# Minibinder substitutions against the predicted O-methyltransferase YrrM

The target is the predicted O-methyltransferase YrrM from Brachymonas.

Target sequence: MPAPALLALQQATRAHQRAHGCNAHTFEDGEGLWQLVAAHQPRRVLELGTGLGYTACLMALASPEAVVDTLEGDAIHAELARDQIAQLGLQQRVRLHEGSFSVTLPALQLQAGSLDLVFFDGNMPAFVLVQRFHSLLAPGGLLVCANLELNGPLGARRAKAELNDTTRWQRLPGLENGLTWVARKQGDAALQHELVRSGP

Starting binder: MPKFTDEEIAELAKKFANKKRSPDDLVEIFYFAVAGYDISESQLVKLVSAYPKSSHPKLREALREAGFSESVIEKVFRNAR

Modelled complex:
């Protein structure tokens, strides 16, 4: 169950977006995200698109052992998000990285298979990132992919086709009435092959 | 690595020619596409050709960051408009 402070942050994000007409869109299905994260208890979380910090803080609160690395390109949003992270006492577990994704993501030097959950809510076409998210996730890790329709129908179609590839992903129930897709990375094919070969 | 179809590359090129996004945003999209997908030299030429020449230094850097050799980068930009 989201805390009252998270509800206030979600409402502040909406108010900021309305006042400035900016990319700080709030995630509307906070309860669904809370239930998903609480059920899966990810330890290593990457978020693209911090906004004012709502979803990063939500995920850290729903999974108390999580470290959340969250990326935000807008300096004003990043400053506001740092204040909210600090106000919630989450500075040690929600780590904000300011800059464009093409700078901040490589700078993290993330290893393949090192993440338990990726939350994408950035202002970029998801289809150019889905393969990278797959590589970064551990087997069984989750991609929560918002903004699928942001960059037109061809990009949405491509991203959805990749997420529907059952050799690589297991689709789970979506969030935001299906506008946000959730997919679990299928197990390592090399590991599965090794287990079969080792059998009787 | 997965590949883009030529239709997908053509649609990306149209987006790169569109002024709805800043030049830096378009270079960022380019970086993730070339770093995450198996893109042929002819497809790279088409993508690069969609950008104004003022973006070429940043596109070259994006290709270096994605692991392309200088000889491939030179060939792509030689053939781009």
């Amino acid at each position: 169950m989201p805390a009252p402070a998270l509800l206030a942050l979600q409402q502040a994000t909406r108010a900021h977006q309305r006042a400035h007409g900016c990319n700080a869109h709030t995630f509307e299905d906070g309860e669904g995200l809370w239930q998903l994260v609480a059920a899966h208890q990810p330890r290593r979380v990457l978020e693209l698109g911090t906004g004012l910090g709502y979803t990063a803080c939500l995920m850290a609160l729903a999974s108390p052992e999580a470290v959340v690395d969250t990326l935000e390109g807008d300096a004003i949003h990043a400053e506001l998000a740092r204040d909210q992270i600090a106000q919630l006492g989450l500075q040690q577990r929600v780590r904000l990285h300011e800059g464009s994704f093409s700078v901040t993501l490589p700078a993290l030097q993330l290893q393949a298979g090192s993440l338990d959950l990726v939350f994408f809510d950035g202002n970029m076409p998801a289809f150019v990132l889905v393969q990278r998210f797959h590589s970064l996730l551990a087997p069984g890790g989750l991609l929560v992919c918002a903004n699928l329709e942001l960059n037109g129908p061809l990009g949405a179609r491509r991203a959805k086709a990749e997420l529907n590839d059952t050799t690589r992903w297991q689709r789970l129930p979506g969030l935001e009435n299906g506008l946000t897709w959730v997919a679990r990375k299928q197990g390592d094919a090399a590991l599965q092959h090794e287990l079969v070969r080792s059998g009787p | 690595m997965p590949k883009f179809t030529d239709e997908e590359i053509a649609e990306l090129a149209k987006k790169f020619a569109n002024k709805k996004r800043s030049p830096d945003d378009l270079v960022e999209i380019f970086y993730f596409a070339v770093a995450g997908y198996d893109i042929s030299e002819s497809q790279l030429v088409k993508l690069v050709s969609a950008y104004p020449k003022s973006s070429h230094p940043k596109l070259r850097e994006a290709l270096r960051e994605a692991g392309f050799s200088e000889s491939v980068i030179e060939k792509v930009f030689r053939n781009a408009r």

Every structure and binding outcome here is computed rather than measured.

## The binder's N-terminal segment and second helix

Is a mutant with F to L at position 4, E to I at position 8 and A to P at position 35 better than, worse than or the same as the starting binder? F4 rests against the target's F127 and R158, E8 forms a salt bridge with that arginine, and A35 grazes the target's R132.

Result: Much worse, with no reliable bound structure predicted. A lost salt bridge or a helix strained by proline could contribute, but this mutant cannot separate the substitutions. The starting binder remains the running best.

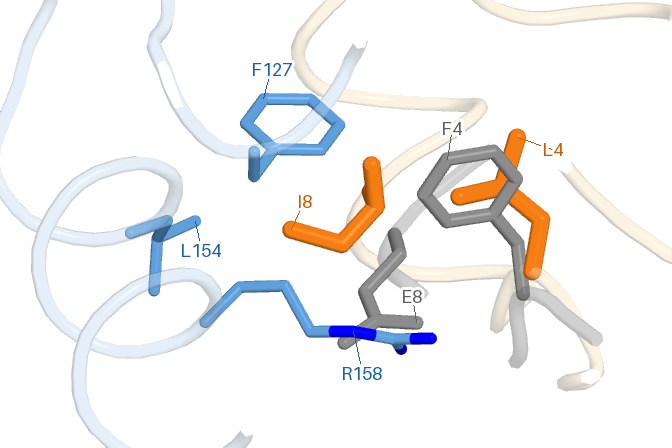
E to I at position 8 and F to L at position 4 near the target's F127, L154 and R158, with old side chains gray, new ones orange and target residues blue. Each close-up shows one of several predicted models, with close polar atoms joined by dashes; the discussion ignores those that don't recur across predictions.

Is E to K at position 28 bad news for binding? E28 lies against the target's S100, F101, S102 and M124, and hydrogen-bonds to the backbone of F101 and S102.

Result: Yes, predicted binding suffers badly, and no dependable complex emerges. The target's F101 and S102 begin a helix, where exposed backbone NH groups typically welcome a negative charge. Lysine probably fails because it is positive and cannot accept their hydrogen bonds.

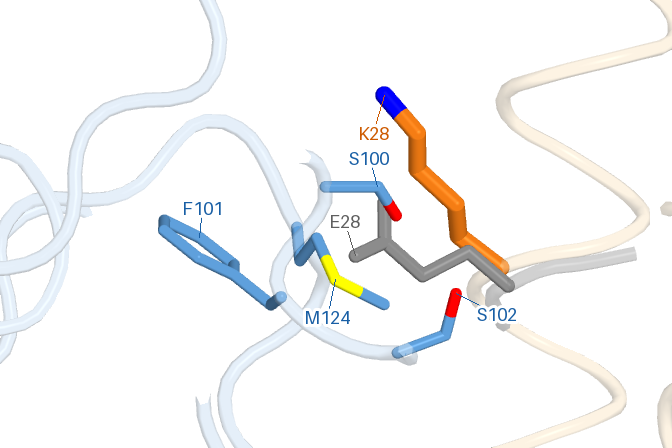
E to K at position 28, beside the target's S100, F101, S102 and M124.

Would you keep or drop a mutant with E to M at position 28, F to Y at position 32 and A to L at position 35? E28 bonds to the target's backbone and A35 skims its R132, while F32 nestles among the target's F101, S102, L105, M124, V128, L129 and R132.

Result: Drop it; predicted binding suffers. M28 still touches the target but loses the backbone hydrogen bonds, Y32 loses the target's F101, S102 and M124, and L35 finds no lasting partner. Either of the first two changes could explain the decline.

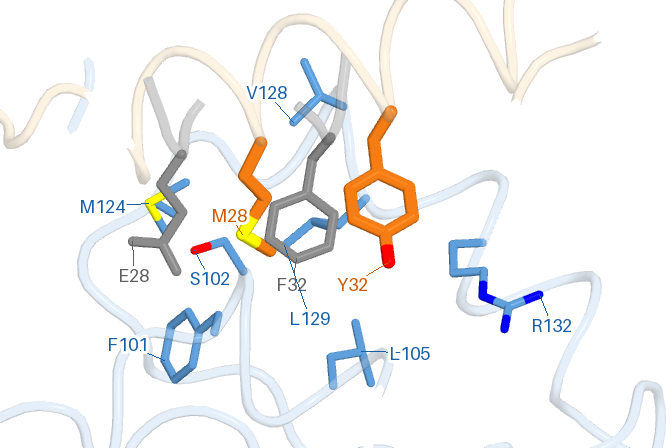
F to Y at position 32 and E to M at position 28, with target residues including F101, S102, L105 and L129.

## Around the target's F127 and V128

Would Y to F at position 37 hurt how the binder sticks? Y37 contacts the target's V128, Q131 and E162, and hydrogen-bonds to E162 and the backbone of F127.

Result: No, it is predicted to help, and F37 enters the running best. The ring keeps only the target's V128, while the binder's E8 and L12 gain contact with the target's L154. The hydroxyl's bonds may not repay the cost of removing it from water.

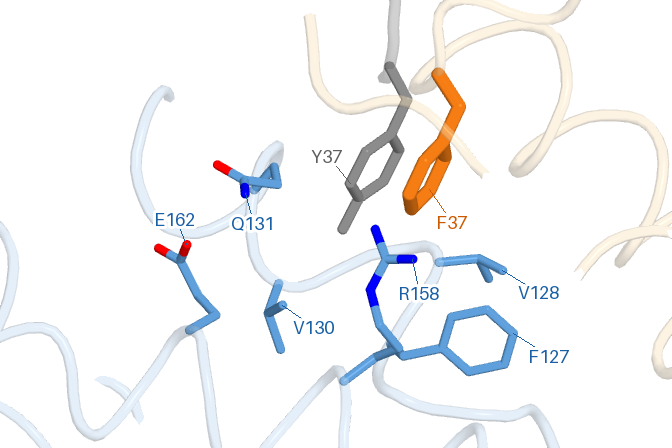
Y to F at position 37, near the target's F127, V128, Q131 and E162.

Would F to A at position 4 disrupt binding? F4 leans on the target's F127 and R158.

Result: Yes, predicted binding is severely disrupted, leaving no trustworthy bound arrangement. Alanine is probably too small to cover the nonpolar surface that a bulkier side chain reaches.

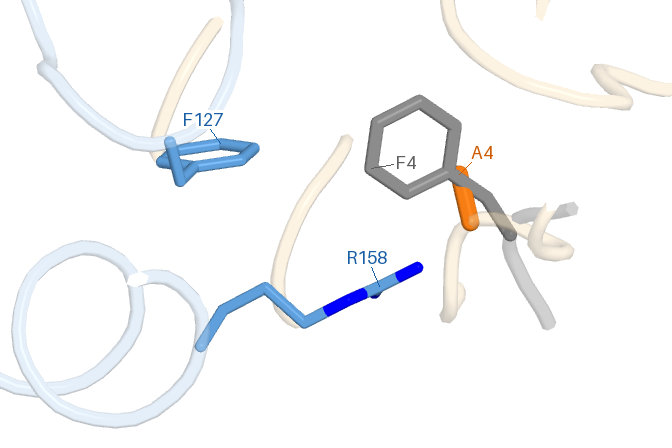
F to A at position 4, next to the target's F127 and R158.

## The target's S100 to S102 and the neighboring pocket

Does E to D at position 28 damage binding? In the running best, E28 touches the target's S100, F101 and M124 and bonds to the backbone of F101 and S102.

Result: It doesn't; predicted binding improves, and D28 is carried forward. Aspartate preserves the backbone bonds and adds hydrogen bonds to the side chains of the target's S100 and S102. The shorter reach apparently positions the same negative charge more favorably.

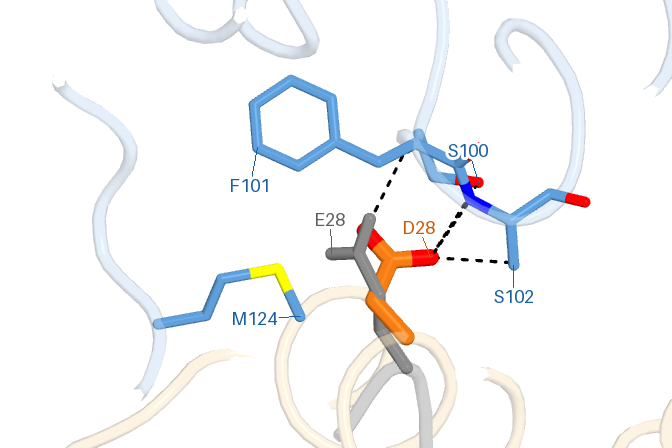
E to D at position 28, with the target's S100, F101, S102 and M124.

How does F to M at position 32 compare with the running best: better, worse or the same? F32 occupies the largely hydrophobic pocket bounded by the target's F101, S102, L105, M124, V128, L129 and R132.

Result: Far worse, according to the prediction. M32 reaches only the target's F101, L105 and L129, and the binder's K15 and R21 lose their hydrogen bonds to the target's N151. A slender, flexible chain seems unable to fill the space as a flat ring does.

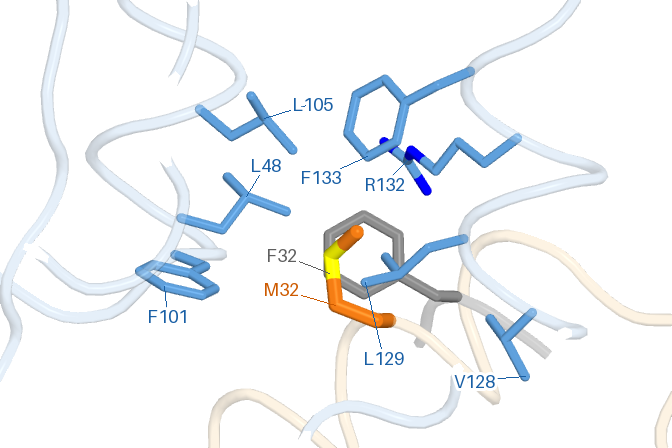
F to M at position 32, amid target residues including F101, L105, V128, L129 and R132.

Does D to L at position 28 spell trouble for binding? D28 hydrogen-bonds to the target's S100 and S102 side chains and to its F101 and S102 backbone.

Result: Yes, predicted binding falls sharply, and no credible complex forms. Leucine resembles aspartate in shape but cannot hydrogen-bond through its side chain, which suggests that the carboxylate is what matters.

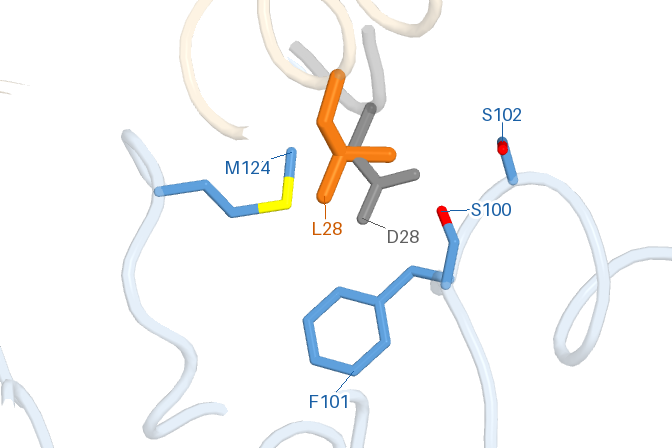
D to L at position 28, facing the target's S100, F101, S102 and M124.

## Binder side chains near F127, N151 and R158 of the target

Would you keep or drop F to W at position 37? In the running best, F37 sits against the target's F127 and V128.

Result: Drop it; binding is predicted to weaken. W37 retains both partners, reaches the target's R158 and hydrogen-bonds to the V128 backbone. These extra contacts do not explain the decline, though a larger ring with a polar NH may fit less comfortably.

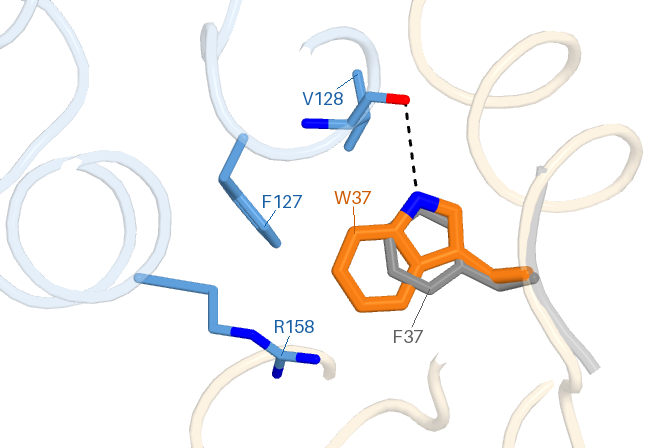
F to W at position 37, alongside the target's F127, V128 and R158.

Would A to L at position 33 hurt the binder's hold? A33 only brushes the target's V128.

Result: No, it is expected to help, and L33 joins the running best. Leucine contacts the target's F127 and V128, probably filling hydrophobic space that alanine leaves empty. Contacts also shift along the binder's first helix, where L12 trades the target's F127 for L154.

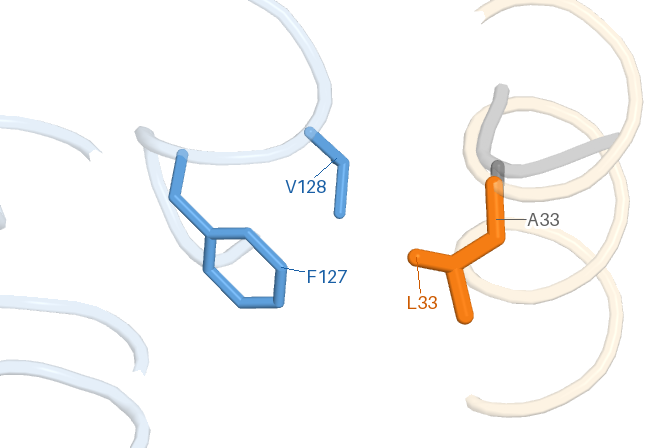
A to L at position 33, by the target's F127 and V128.

Would F to M at position 16 disrupt binding? F16, in the binder's first helix, has no consistent contact with the target.

Result: Yes, predicted binding declines. M16 has no consistent target contact either, so the interface offers no explanation. The ring may support the binder's own fold.

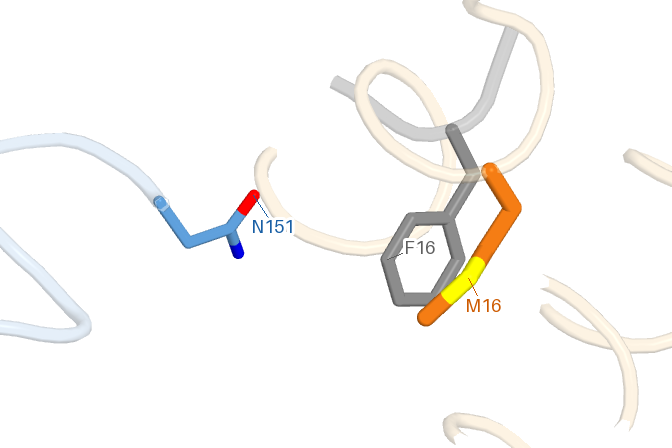
F to M at position 16, with the target's N151.

Does F to G at position 37 damage binding? F37 covers the target's F127 and V128.

Result: It does; predicted binding suffers greatly. G37 makes no stable target contact, and the binder's M1 and P2 rearrange, with M1 reaching the target's V128. Removing the ring likely sacrifices hydrophobic packing and loosens this binder loop.

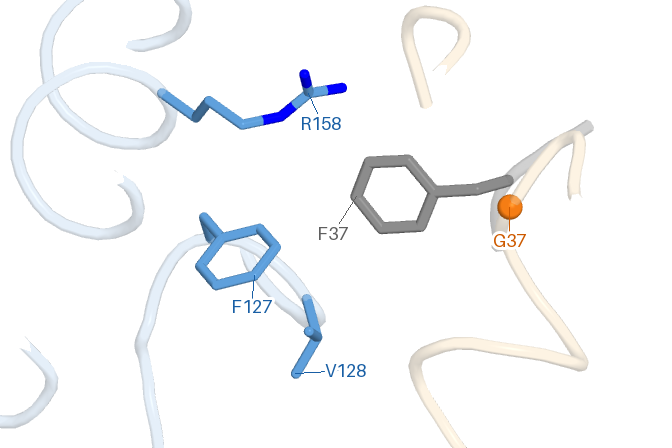
F to G at position 37, near the target's F127, V128 and R158.

Is E to Q at position 8 better than, worse than or level with the running best? E8 touches the target's L154 and forms a salt bridge with its R158.

Result: Much worse in the prediction. Q8 keeps the L154 contact but loses the salt bridge. Since glutamine is nearly the same size as glutamate, the missing charge is the likely cause.

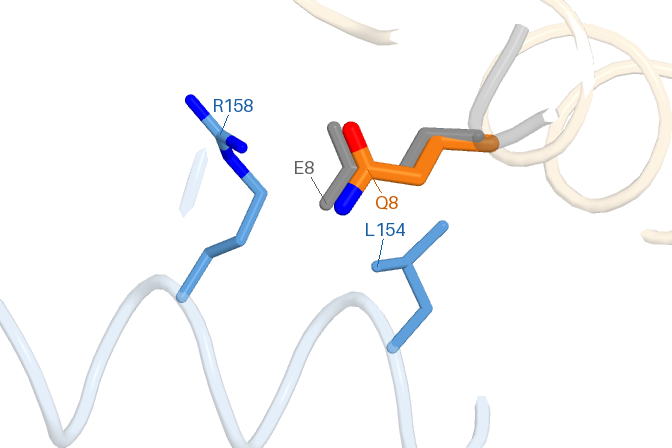
E to Q at position 8, beside the target's L154 and R158.

Is F to L at position 4, on its own, bad news for binding? F4 contacts the target's F127 and R158.

Result: No, the predicted news is neutral, and the running best retains F4. L4 keeps the target's R158, while the binder's L12 picks up F127. Hydrophobic bulk seems sufficient here. This hints that the other substitutions drive the first mutant's decline, although the background now differs.

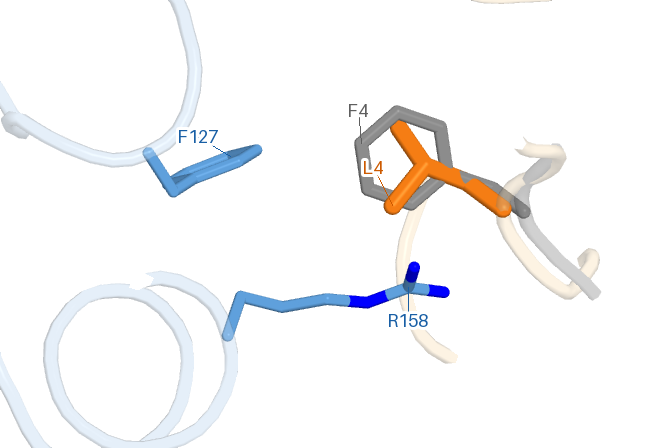
F to L at position 4, with the target's F127 and R158.

## The binder's second helix and positions beyond it

Would you keep or drop A to G at position 35? A35 just grazes the target's R132.

Result: Either way; predicted binding hardly shifts, so A35 stays. G35 makes the same faint contact, suggesting that alanine's methyl group contributes little.

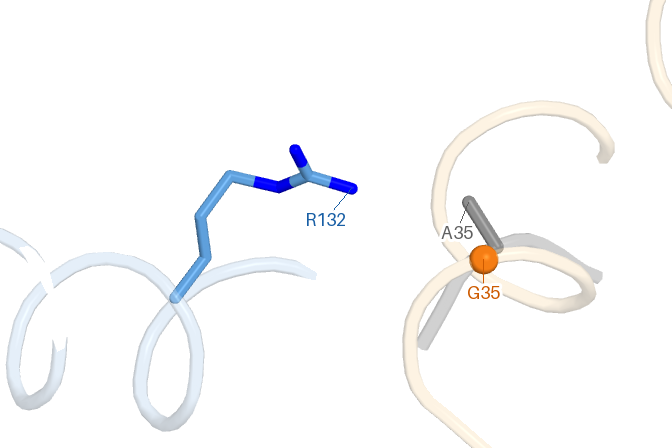
A to G at position 35, next to the target's R132.

Would Y to F at position 31 hurt binding? Y31 lies on the target's S102 and P106.

Result: No, little effect is expected, and Y31 stays. F31 keeps both contacts, so the ring probably does the work without needing the hydroxyl.

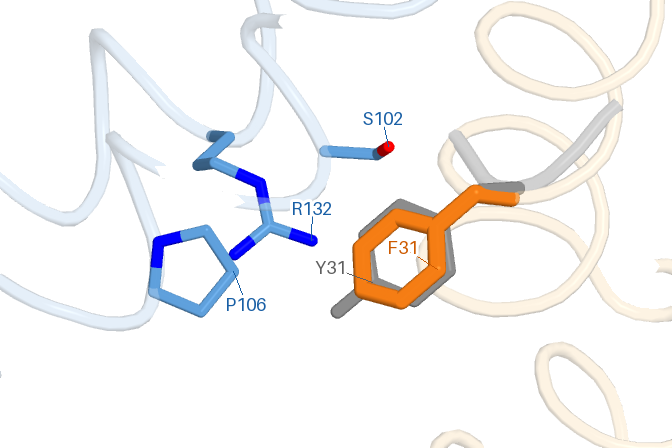
Y to F at position 31, near the target's S102, P106 and R132.

Would I to T at position 29, A to Q at position 35 and P to S at position 52 together disrupt binding? I29 touches the target's M124 and P125, A35 skims its R132, and P52 has no regular target partner.

Result: No, they enhance predicted binding, and all three enter the running best. T29 keeps only the target's P125, Q35 hydrogen-bonds to its R132, and S52 stays off the interface. The binder's D25 also gains a hydrogen bond to the target's N123. The new polar contacts may help, but no single substitution can take the credit.

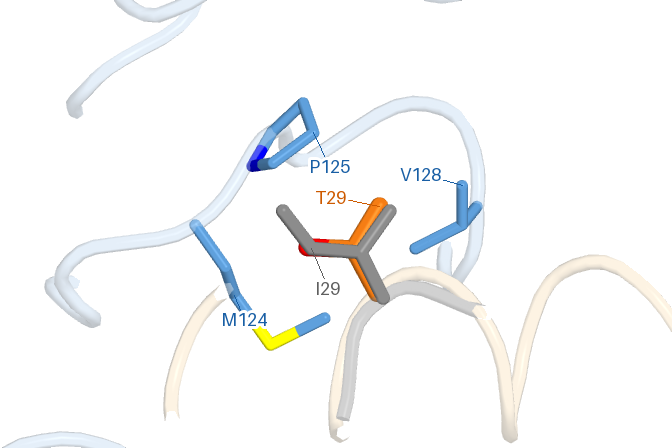
I to T at position 29, with the target's M124, P125 and V128.

Does E to D at position 74 damage binding? E74, in the binder's fifth helix, has no persistent target contact.

Result: It doesn't; predicted binding is stable, and E74 stays. D74 also lies away from the target, where shortening an acidic side chain presumably matters little.

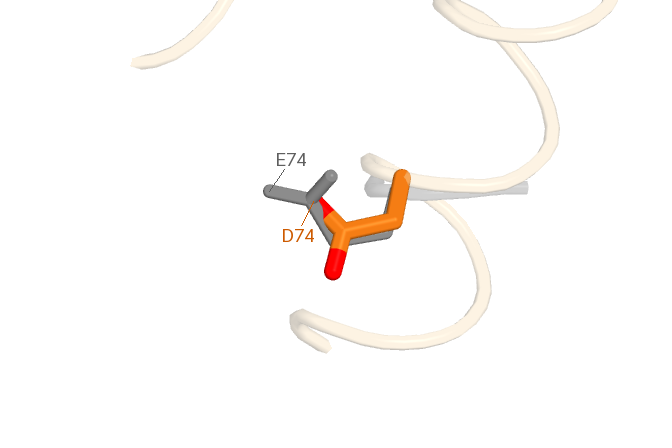
E to D at position 74, with no target residue close enough to draw.

## The interface as a whole

The best design overall carries D28, T29, L33, Q35, F37 and S52. It has a confidently modelled interface and is predicted to bind far better than the starting binder.

Final binder: MPKFTDEEIAELAKKFANKKRSPDDLVDTFYFLVQGFDISESQLVKLVSAYSKSSHPKLREALREAGFSESVIEKVFRNAR

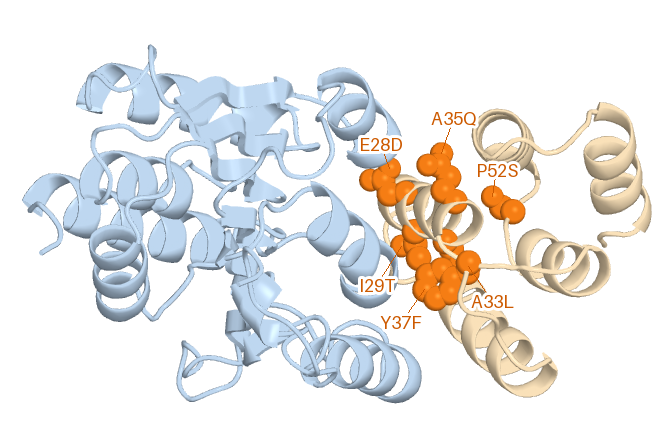
The final complex, with the target pale blue, the binder pale orange and side chains that differ from the start as orange spheres.

The predictions favor hydrophobic packing flanked by acidic anchors. Binder position 28 prefers aspartate against the target's S100 to S102, and position 8 needs a negative charge opposite the target's R158. Phenylalanine at position 32 fills the pocket around the target's F101, L105 and L129, while leucine at 33 and phenylalanine at 37 cover its F127 and V128.

Binder position 4 accepts phenylalanine or leucine, and position 31 takes tyrosine or phenylalanine. Glutamine at 35 is favored only as part of a group with T29 and S52.

The predictions argue against lysine or nonpolar residues at 28, neutralizing position 8, methionine at 16 or 32, and alanine at 4. At position 37, glycine is strongly disfavored, and tyrosine and tryptophan both trail phenylalanine despite their added hydrogen bonds.